Mutating a minibinder against a Bacteroidales shikimate kinase

The target is shikimate kinase from Bacteroidales, possibly a single domain of it: MKPIFIIGYMGCGKTTFGKALSAATGIPFIDLDFYIEQRYHATIRELFDRYGEEGFRKIEREMLHEVADFNDTIISCGGGTPCFFDNMEHMNLHGTTLWLRADNETLFSRLIRKREKRPLIAGRTDEEIREIIATQLEKREPFYSMAGIIWKGDSLEDKRQINENISKFIEEHPF

The starting design is a minibinder of 65 residues: SGEYYAALTKIFQENLDKFSVPQLFQLYREFQVQWIKEHGTLPDEDTEEMVKSFRALLAKKAAQQ

Here is the predicted structure of the unmutated complex.
Amino acid sequence: MKPIFIIGYMGCGKTTFGKALSAATGIPFIDLDFYIEQRYHATIRELFDRYGEEGFRKIEREMLHEVADFNDTIISCGGGTPCFFDNMEHMNLHGTTLWLRADNETLFSRLIRKREKRPLIAGRTDEEIREIIATQLEKREPFYSMAGIIWKGDSLEDKRQINENISKFIEEHPF
Amino acid sequence: SGEYYAALTKIFQENLDKFSVPQLFQLYREFQVQWIKEHGTLPDEDTEEMVKSFRALLAKKAAQQ
């Protein structure tokens, strides 16, 4: 089975959806950032600090190529992963890409729950955070739109909603 | 069930230099498959001793590189 790559902005529910899909299908789940951190024995932040963004994005591309060779795997990607090099083309060649898309206000409401733990938005006002989301999405959506599947991520707030989403997804996209 | 996974972890600890990080992730994926089959859920990364053990193996191997 080809891998399933889950992409989308931070707060869209990639981990929630990916883990629930994994439990329902028996397909293993790997977070790409976790894979990178174990592969390099360093946090994503440490890699950015050490190598800069360009260096990190080269590492990320190489690690994406590694995990794309895993069969029968659900892979959650970072929000920026699709936007560099030919990463979207590579994922589409090797498997199914799923853009988990949520409305900007849904993203905002999820992100502010742990505002101070998120370096991009720590210490920022609500209006600043909404502008960051809108600005980054404008730049990233052309890449996210290359996904083979677009799924609405707004209704993942409790177990019932999650189960409904997963059941509907499997029915519409059988394996 | 816990005894099986502890024995498996011990085997990999004793042969850690024979496995690459990607190979350890292949085993972690296989652990997830068996866990889901038995329990219908993903293992809790924070509380399941076997998940903690595999994460420690991954960290130890990565530090050798």
């Amino acid at each position: 089975m080809k891998p399933i790559f889950i992409i989308g902005y931070m707060g869209c529910g990639k981990t929630t959806f990916g883990k629930a899909l994994s439990a329902a299908t028996g397909i293993p789940f790997i977070d790409l950032d976790f894979y990178i951190e174990q592969r390099y024995h360093a946090t994503i932040r440490e890699l950015f600090d050490r190598y800069g963004e360009e260096g990190f994005r080269k590492i990320e591309r190489e690690m994406l190529h590694e995990v794309a060779d895993f069969n029968d795997t659900i892979i959650s990607c970072g929000g920026g992963t699709p936007c560099f090099f030919d990463n979207m083309e590579h994922m589409n060649l090797h498997g199914t890409t799923l853009w988990l898309r949520a409305d900007n206000e849904t993203l905002f409401s999820r992100l502010i729950r742990k505002r101070e733990k998120r370096p991009l938005i720590a210490g920022r006002t609500d209006e600043e955070i909404r502008e960051i989301i809108a600005t980054q999405l404008e730049k990233r959506e052309p890449f996210y739109s290359m996904a083979g599947i677009i799924w609405k991520g707004d209704s993942l707030e409790d177990k019932r909603q999650i189960n409904e989403n997963i059941s509907k997804f499997i029915e519409e996209h059988p394996f | 069930s816990g005894e099986y996974y502890a024995a498996l972890t011990k085997i990999f600890q004793e042969n850690l230099d024979k496995f690459s990080v990607p190979q350890l992730f292949q085993l972690y994926r296989e652990f997830q498959v068996q866990w889901i089959k038995e329990h219908g859920t993903l293992p809790d990364e924070d509380t399941e001793e076997m998940v903690k053990s595999f994460r420690a193996l991954l960290a130890k191997k990565a530090a050798q590189q």

The site on the target runs from a helix bearing Lys19, Ser22 and Ala23, through a loop with Gly26 and Pro28 and a strand with Phe29, Ile30 and Asp31, to a helix bearing Phe34, Tyr35, Gln38 and Arg39. Nearby lie Phe70, Asn71 and Thr73. The binder meets this surface mainly with its second helix, helped by the following loop and third helix.

All structures and binding effects here are model predictions, and experiments might show something different. Every mutation is in the binder, and each design is compared with the working design, the best so far, which is initially the starting sequence.

The first design changes isoleucine 36 to valine. In predicted binding, the working design has a large advantage. Ile36, in the second helix, rests against the target's Ala23 and Gly26, whereas the variant cannot be placed on the target with confidence. Those small residues offer little side chain to pack against, so the binder may need the extra reach of isoleucine.

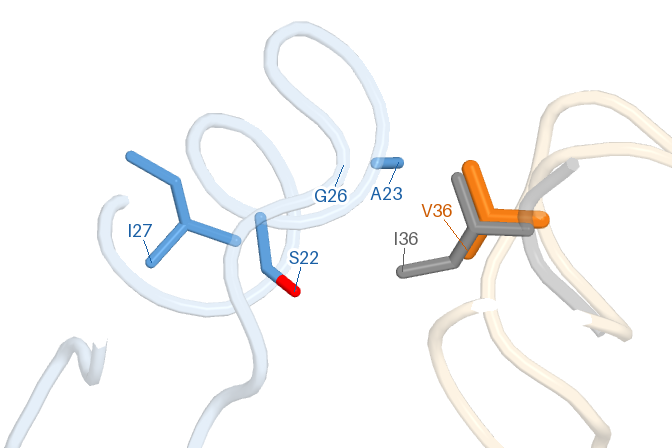
Isoleucine 36 to valine near target Ala23 and Gly26, with the old side chain gray, the new one orange and target residues blue, as in every close-up. These views use one predicted model apiece and draw its polar contacts as dashes; the description keeps to bonds found in a majority of the models.

The next design changes glutamine 32 to glutamate. The prediction places it far below the working design. Gln32, also in the second helix, lies against the target's Pro28 and hydrogen bonds to the backbone of Phe29. Glutamate has nearly the same shape, but it is charged and normally cannot donate a hydrogen bond. Either difference could explain why no reliable binding mode emerges.

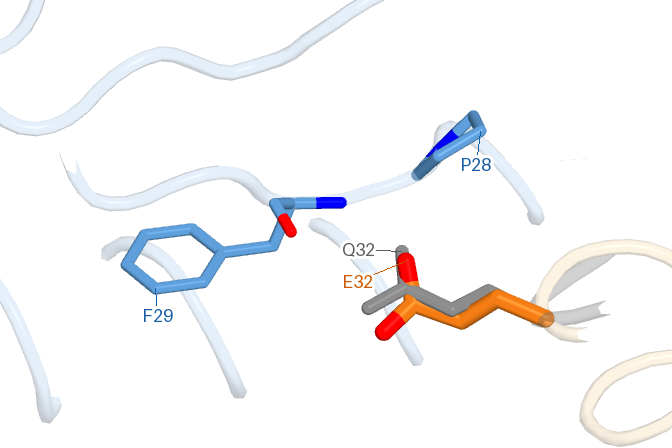
Glutamine 32 to glutamate, laid onto the earlier design's pose, with target Pro28 and Phe29.

Changing proline 22 to isoleucine and arginine 29 to methionine would seem to leave predicted affinity lower. Both sit in the second helix. Pro22 only grazes the target around Tyr35 and Arg39. Arg29 does much more, lying across the target's Pro28, Ile30 and Phe70 while hydrogen bonding to Thr73 and the backbone of Asn71 and Asp72. The variant's placement is uncertain, and the two effects cannot be separated.

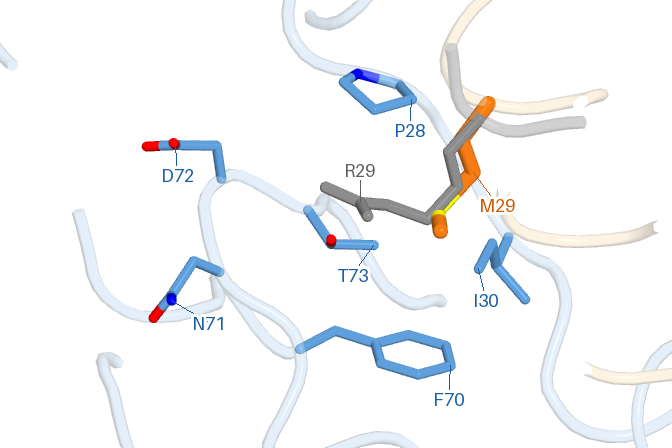
Arginine 29 to methionine, with target Pro28, Ile30, Phe70 and Thr73.

With phenylalanine 25 to tyrosine and leucine 42 to tryptophan, predicted binding strongly favors the working design. Phe25, in the second helix, nestles against the target's Phe34, Tyr35 and Gln38, and Leu42, in the loop, touches its Lys19 and Ser22. The variant has no dependable pose. A buried hydroxyl or an oversized ring might be responsible, but neither is tested alone.

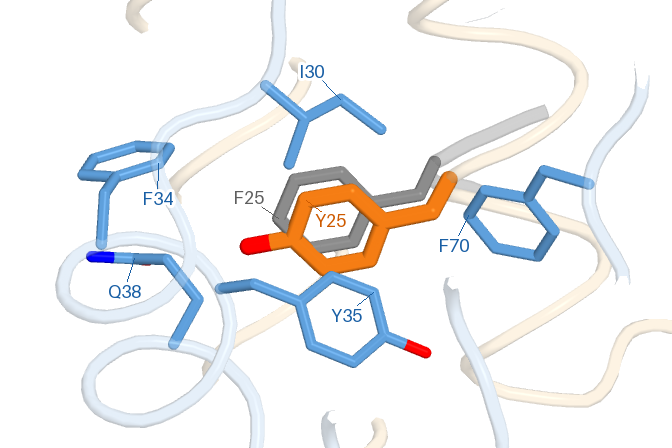
Phenylalanine 25 to tyrosine, with target Phe34, Tyr35 and Gln38.

Another design pairs isoleucine 11 to valine with arginine 29 to methionine. Its modelled binding ranks far below the working design's. Ile11, in the first helix, makes no lasting contact with the target, so any effect there is probably indirect, perhaps through the binder's fold. Methionine cannot reproduce the hydrogen bonds of Arg29, and the complex is again unresolved.

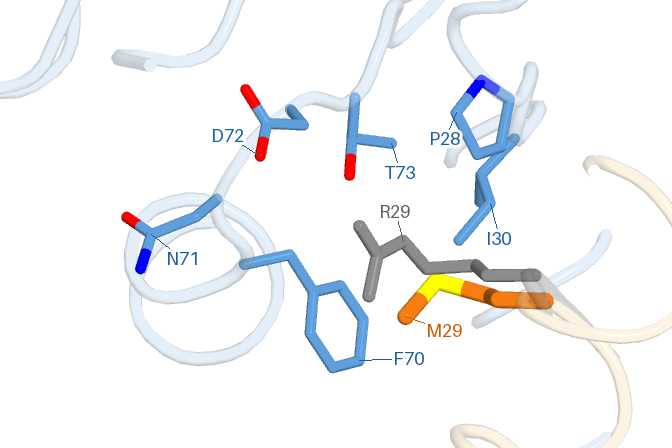
Arginine 29 to methionine, laid onto the earlier design's pose, with target Pro28, Ile30, Phe70 and Thr73.

Combining arginine 29 to methionine with isoleucine 36 to tyrosine appears to lower predicted affinity. Met29 still covers the target's Pro28, Ile30 and Phe70, without the hydrogen bonds. Tyr36 lies against the target's Thr25 and Gly26 and hydrogen bonds to the backbone of Ala24. Elsewhere, the binder's Gln32 loses its backbone hydrogen bond and Glu45 its salt bridge to target Lys19. The new contacts apparently do not repay these losses.

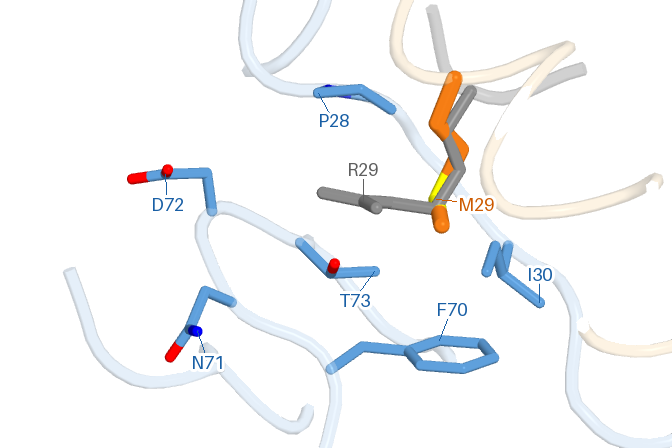
Arginine 29 to methionine, with target Ile30, Phe70, Asn71, Asp72 and Thr73.

Valine 33 to phenylalanine, set against the working design, comes off worse in predicted binding. Val33, in the second helix, sits against the target's Pro28, while the larger ring only brushes Pro28 and Gly26. A bigger side chain need not make more contact, and compact valine seems the closer fit.

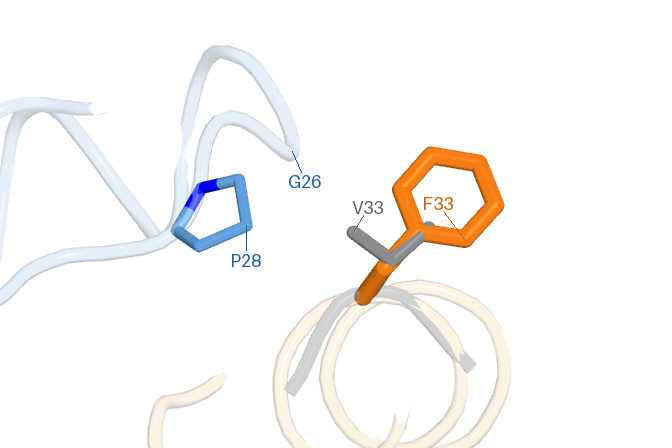
Valine 33 to phenylalanine, with target Gly26 and Pro28.

For leucine 42 to tyrosine, the prediction puts the variant far above the working design. Tyr42 keeps the loop's contacts with the target's Lys19 and Ser22 and also reaches its Phe29. The binder's neighboring Asp44 gains a salt bridge to Lys19. The ring plausibly spans the space between the target's helix and strand better than leucine does. This becomes the working design.

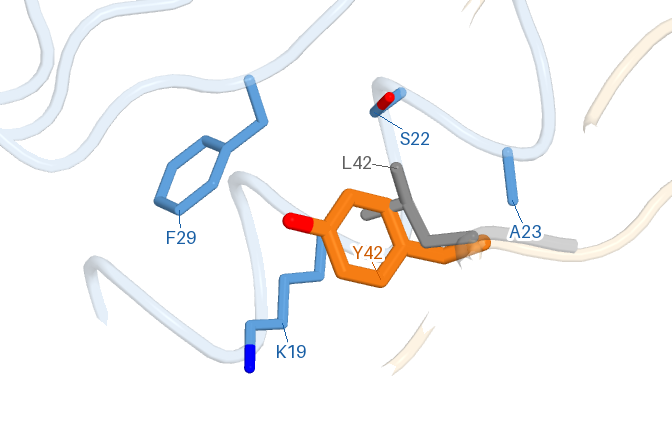
Leucine 42 to tyrosine, with target Lys19, Ser22 and Phe29.

Changing tyrosine 42 to aspartate and alanine 59 to tyrosine looks to leave predicted affinity much lower. Aspartate might seem a partner for the target's Lys19, but it gives up the ring that reaches Phe29. Ala59, in the third helix, hydrogen bonds through its backbone to the target's Gln38, where a bulky replacement could crowd the interface. With no trustworthy pose, both explanations remain guesses.

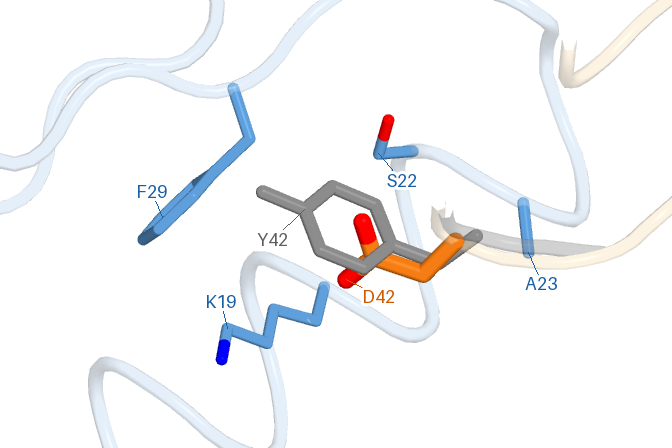
Tyrosine 42 to aspartate, laid onto the earlier design's pose, with target Lys19, Ser22 and Phe29.

The next design carries arginine 29 to tyrosine and glutamine 32 to valine. The working design wins on predicted binding by a wide margin. The original residues both pack on the target's Pro28 and hydrogen bond on either side of it. Valine has no polar group, and a rigid tyrosine is unlikely to mimic flexible arginine. The variant finds no convincing position, perhaps because both anchors change together.

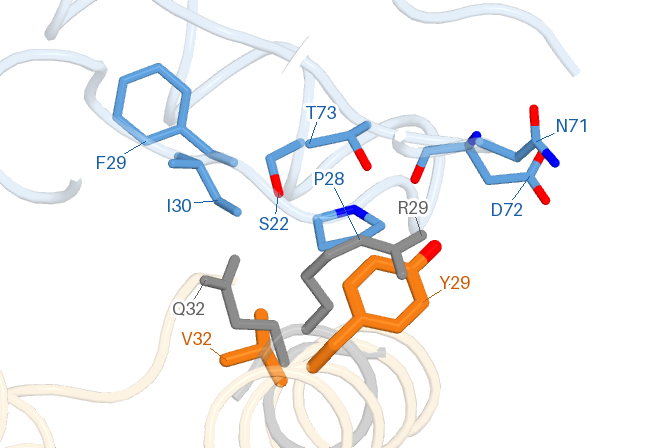
Arginine 29 to tyrosine and glutamine 32 to valine, laid onto the earlier design's pose, with target Pro28, Phe29 and Thr73.

Arginine 29 to methionine, now on its own, ranks below the working design in modelled binding. Met29 packs against the target's Pro28, Ile30, Phe70 and Thr73, but the hydrogen bonds to Thr73 and the backbone of Asn71 and Asp72 disappear. Since the packing survives, the comparison suggests that arginine's polar tip adds something a nonpolar chain cannot.

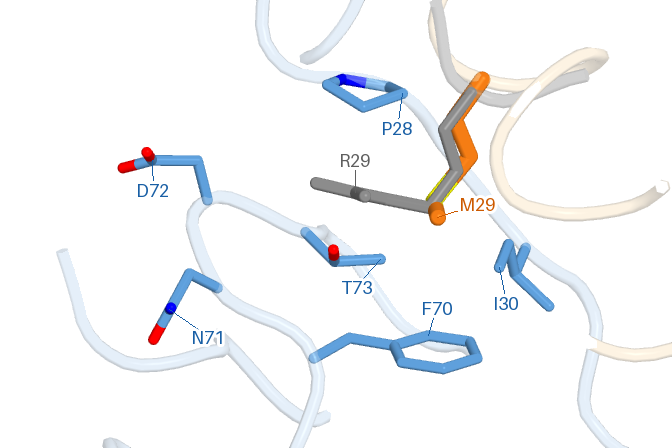
Arginine 29 to methionine, with target Phe70, Asn71, Asp72 and Thr73.

It would seem that tyrosine 42 to glutamine with alanine 62 to tyrosine leaves predicted affinity far lower. The loop loses the ring that meets the target's Lys19, Ser22 and Phe29. Meanwhile Ala62, in the third helix, lies against the target's Gln38 and His41, where there may be little room for tyrosine. The model gives no firm placement to tell these possibilities apart.

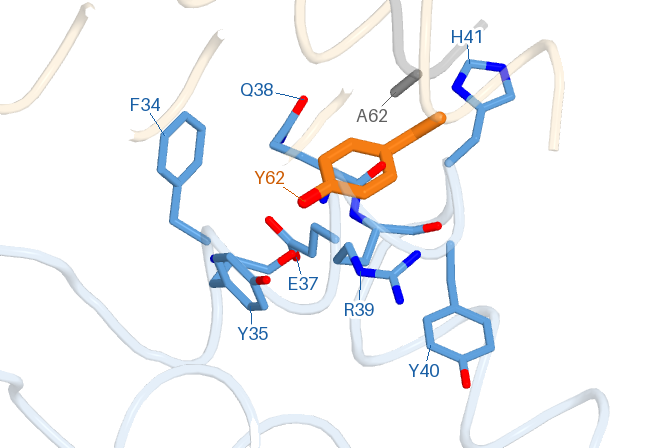
Alanine 62 to tyrosine, laid onto the earlier design's pose, with target Gln38 and His41.

With glutamate 45 to leucine and alanine 63 to glutamine, the variant holds a large advantage in predicted binding. Glu45, in the loop, forms a salt bridge with the target's Lys19, and Ala63, in the third helix, touches its His41. Neither replacement keeps a steady contact. Instead the binder shifts, bringing its Tyr4 to pack against and hydrogen bond with target Lys19, and its Tyr5 to hydrogen bond with target Asp31. Arg29 loses its bonds to the target backbone but keeps the one to Thr73.

The gain may come from this new seating, though the contacts do not show which mutation causes it. Both join Tyr42 in the new working design.

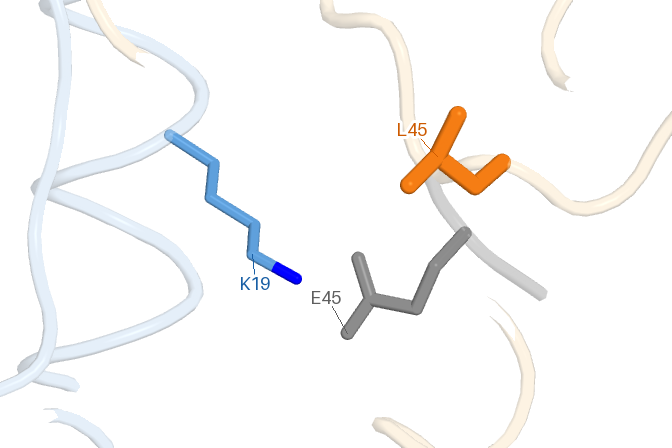
Glutamate 45 to leucine, with target Lys19.

Phenylalanine 12 to tyrosine with tyrosine 42 to valine falls below the working design in the prediction. In the first helix, either ring at position 12 rests on the target's Gln38. Val42 touches the target's Lys19 and Ala23 but misses Ser22 and Phe29, and the binder's Tyr5 loses its hydrogen bond to Asp31. The shorter reach at 42 is a plausible cause, although it is not isolated.

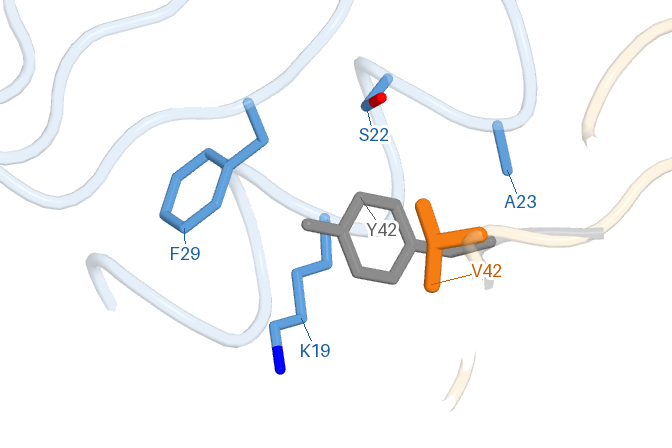
Tyrosine 42 to valine, with target Lys19, Ser22, Ala23 and Phe29.

Changing phenylalanine 25 to lysine and aspartate 44 to glutamate appears to lower predicted affinity greatly. Phe25 now lies among the target's Ile30, Phe34, Tyr35 and Gln38, a largely nonpolar patch that should suit a charge poorly. Glutamate keeps the charge Asp44 uses to pair with target Lys19, but lengthens the side chain. Lysine is the likelier culprit on chemical grounds, though the variant gives no reliable complex to check.

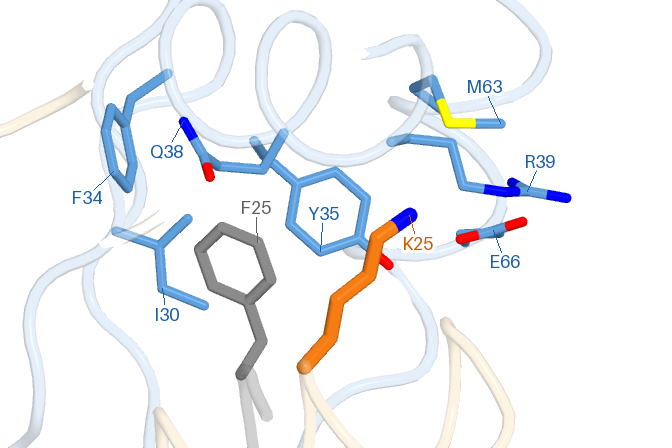
Phenylalanine 25 to lysine, with target Ile30, Phe34, Tyr35 and Gln38.

For arginine 29 to alanine, the advantage in predicted binding goes to the working design. Ala29 reaches only the target's Pro28, giving up Ile30, Phe70 and the hydrogen bond to Thr73. The binder's Tyr28 also leaves target Ile30, and Asp44 loses its salt bridge. Arginine's length thus seems to support contacts beyond its own.

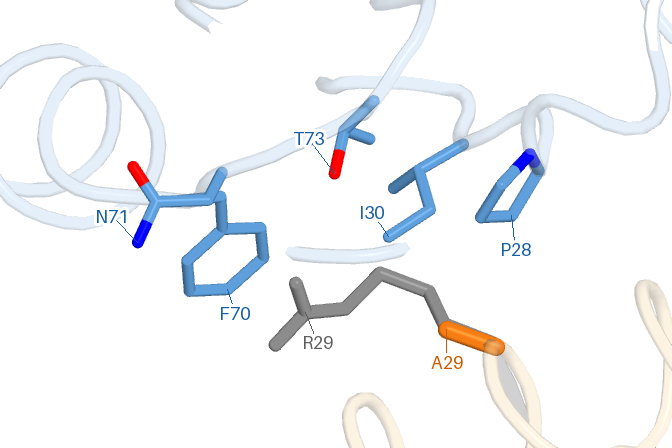
Arginine 29 to alanine, with target Pro28, Ile30, Phe70 and Thr73.

The prediction for arginine 29 to methionine with isoleucine 36 to phenylalanine places it below the working design. Met29 again keeps the packing and loses the hydrogen bond to target Thr73. Phe36 adds the target's Thr25 to Ala23 and Gly26, but the binder's Phe25 and Tyr28 both come away from target Ile30. Whatever the larger ring contributes, it does not make this pair an improvement.

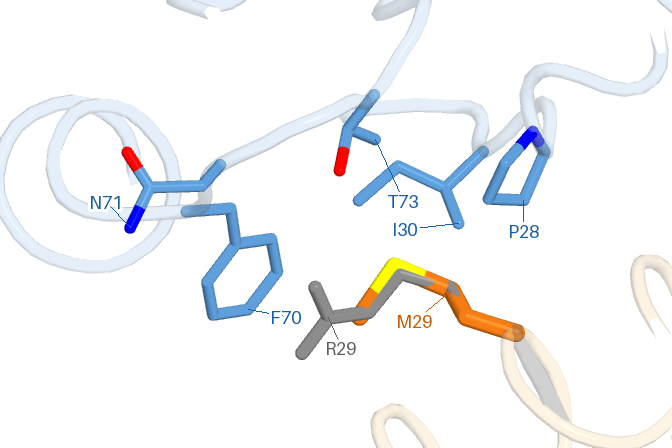
Arginine 29 to methionine, with target Pro28, Ile30, Phe70 and Thr73.

The best design overall carries leucine 42 to tyrosine, glutamate 45 to leucine and alanine 63 to glutamine. It is predicted to bind far better than the start, with a confidently modelled interface. Its sequence is: SGEYYAALTKIFQENLDKFSVPQLFQLYREFQVQWIKEHGTYPDLDTEEMVKSFRALLAKKAQQQ

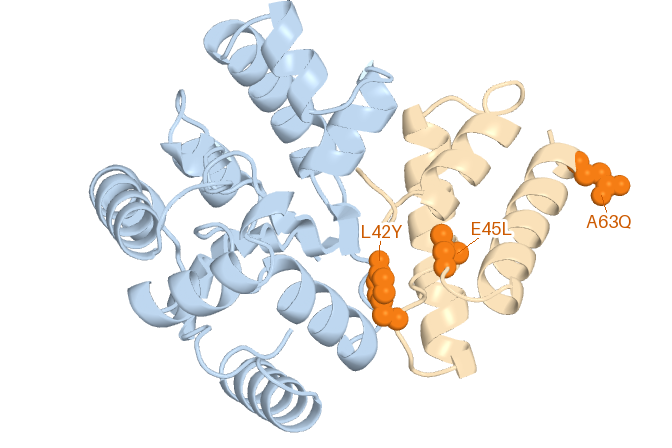
The whole final complex, with the target pale blue, the binder pale orange and the side chains that differ from the start as orange spheres.

Against this target, the predictions favor an interface built on the binder's second helix. Phenylalanine at 25 covers the patch around target Phe34 and Tyr35. Arginine at 29 combines a long chain over Pro28, Ile30 and Phe70 with a hydrogen bond to Thr73. Neutral glutamine at 32 bonds to the Phe29 backbone, compact valine at 33 meets Pro28, and isoleucine at 36 reaches Ala23 and Gly26. In the loop, tyrosine at 42 spans target Lys19, Ser22 and Phe29, supported by a salt bridge from Asp44. The favored pose also brings the binder's Tyr4 and Tyr5 to target Lys19 and Asp31, and comes with Leu45 and Gln63, which make no steady contact themselves.

The predictions argue against trimming position 36, putting a negative charge at 32, placing a large ring at 33, or stripping the polar tip from 29. Less certainly, since these mutations appear only in pairs, they discourage a charge or hydroxyl at 25, small or nonaromatic polar residues at 42, and bulky rings at 59 and 62.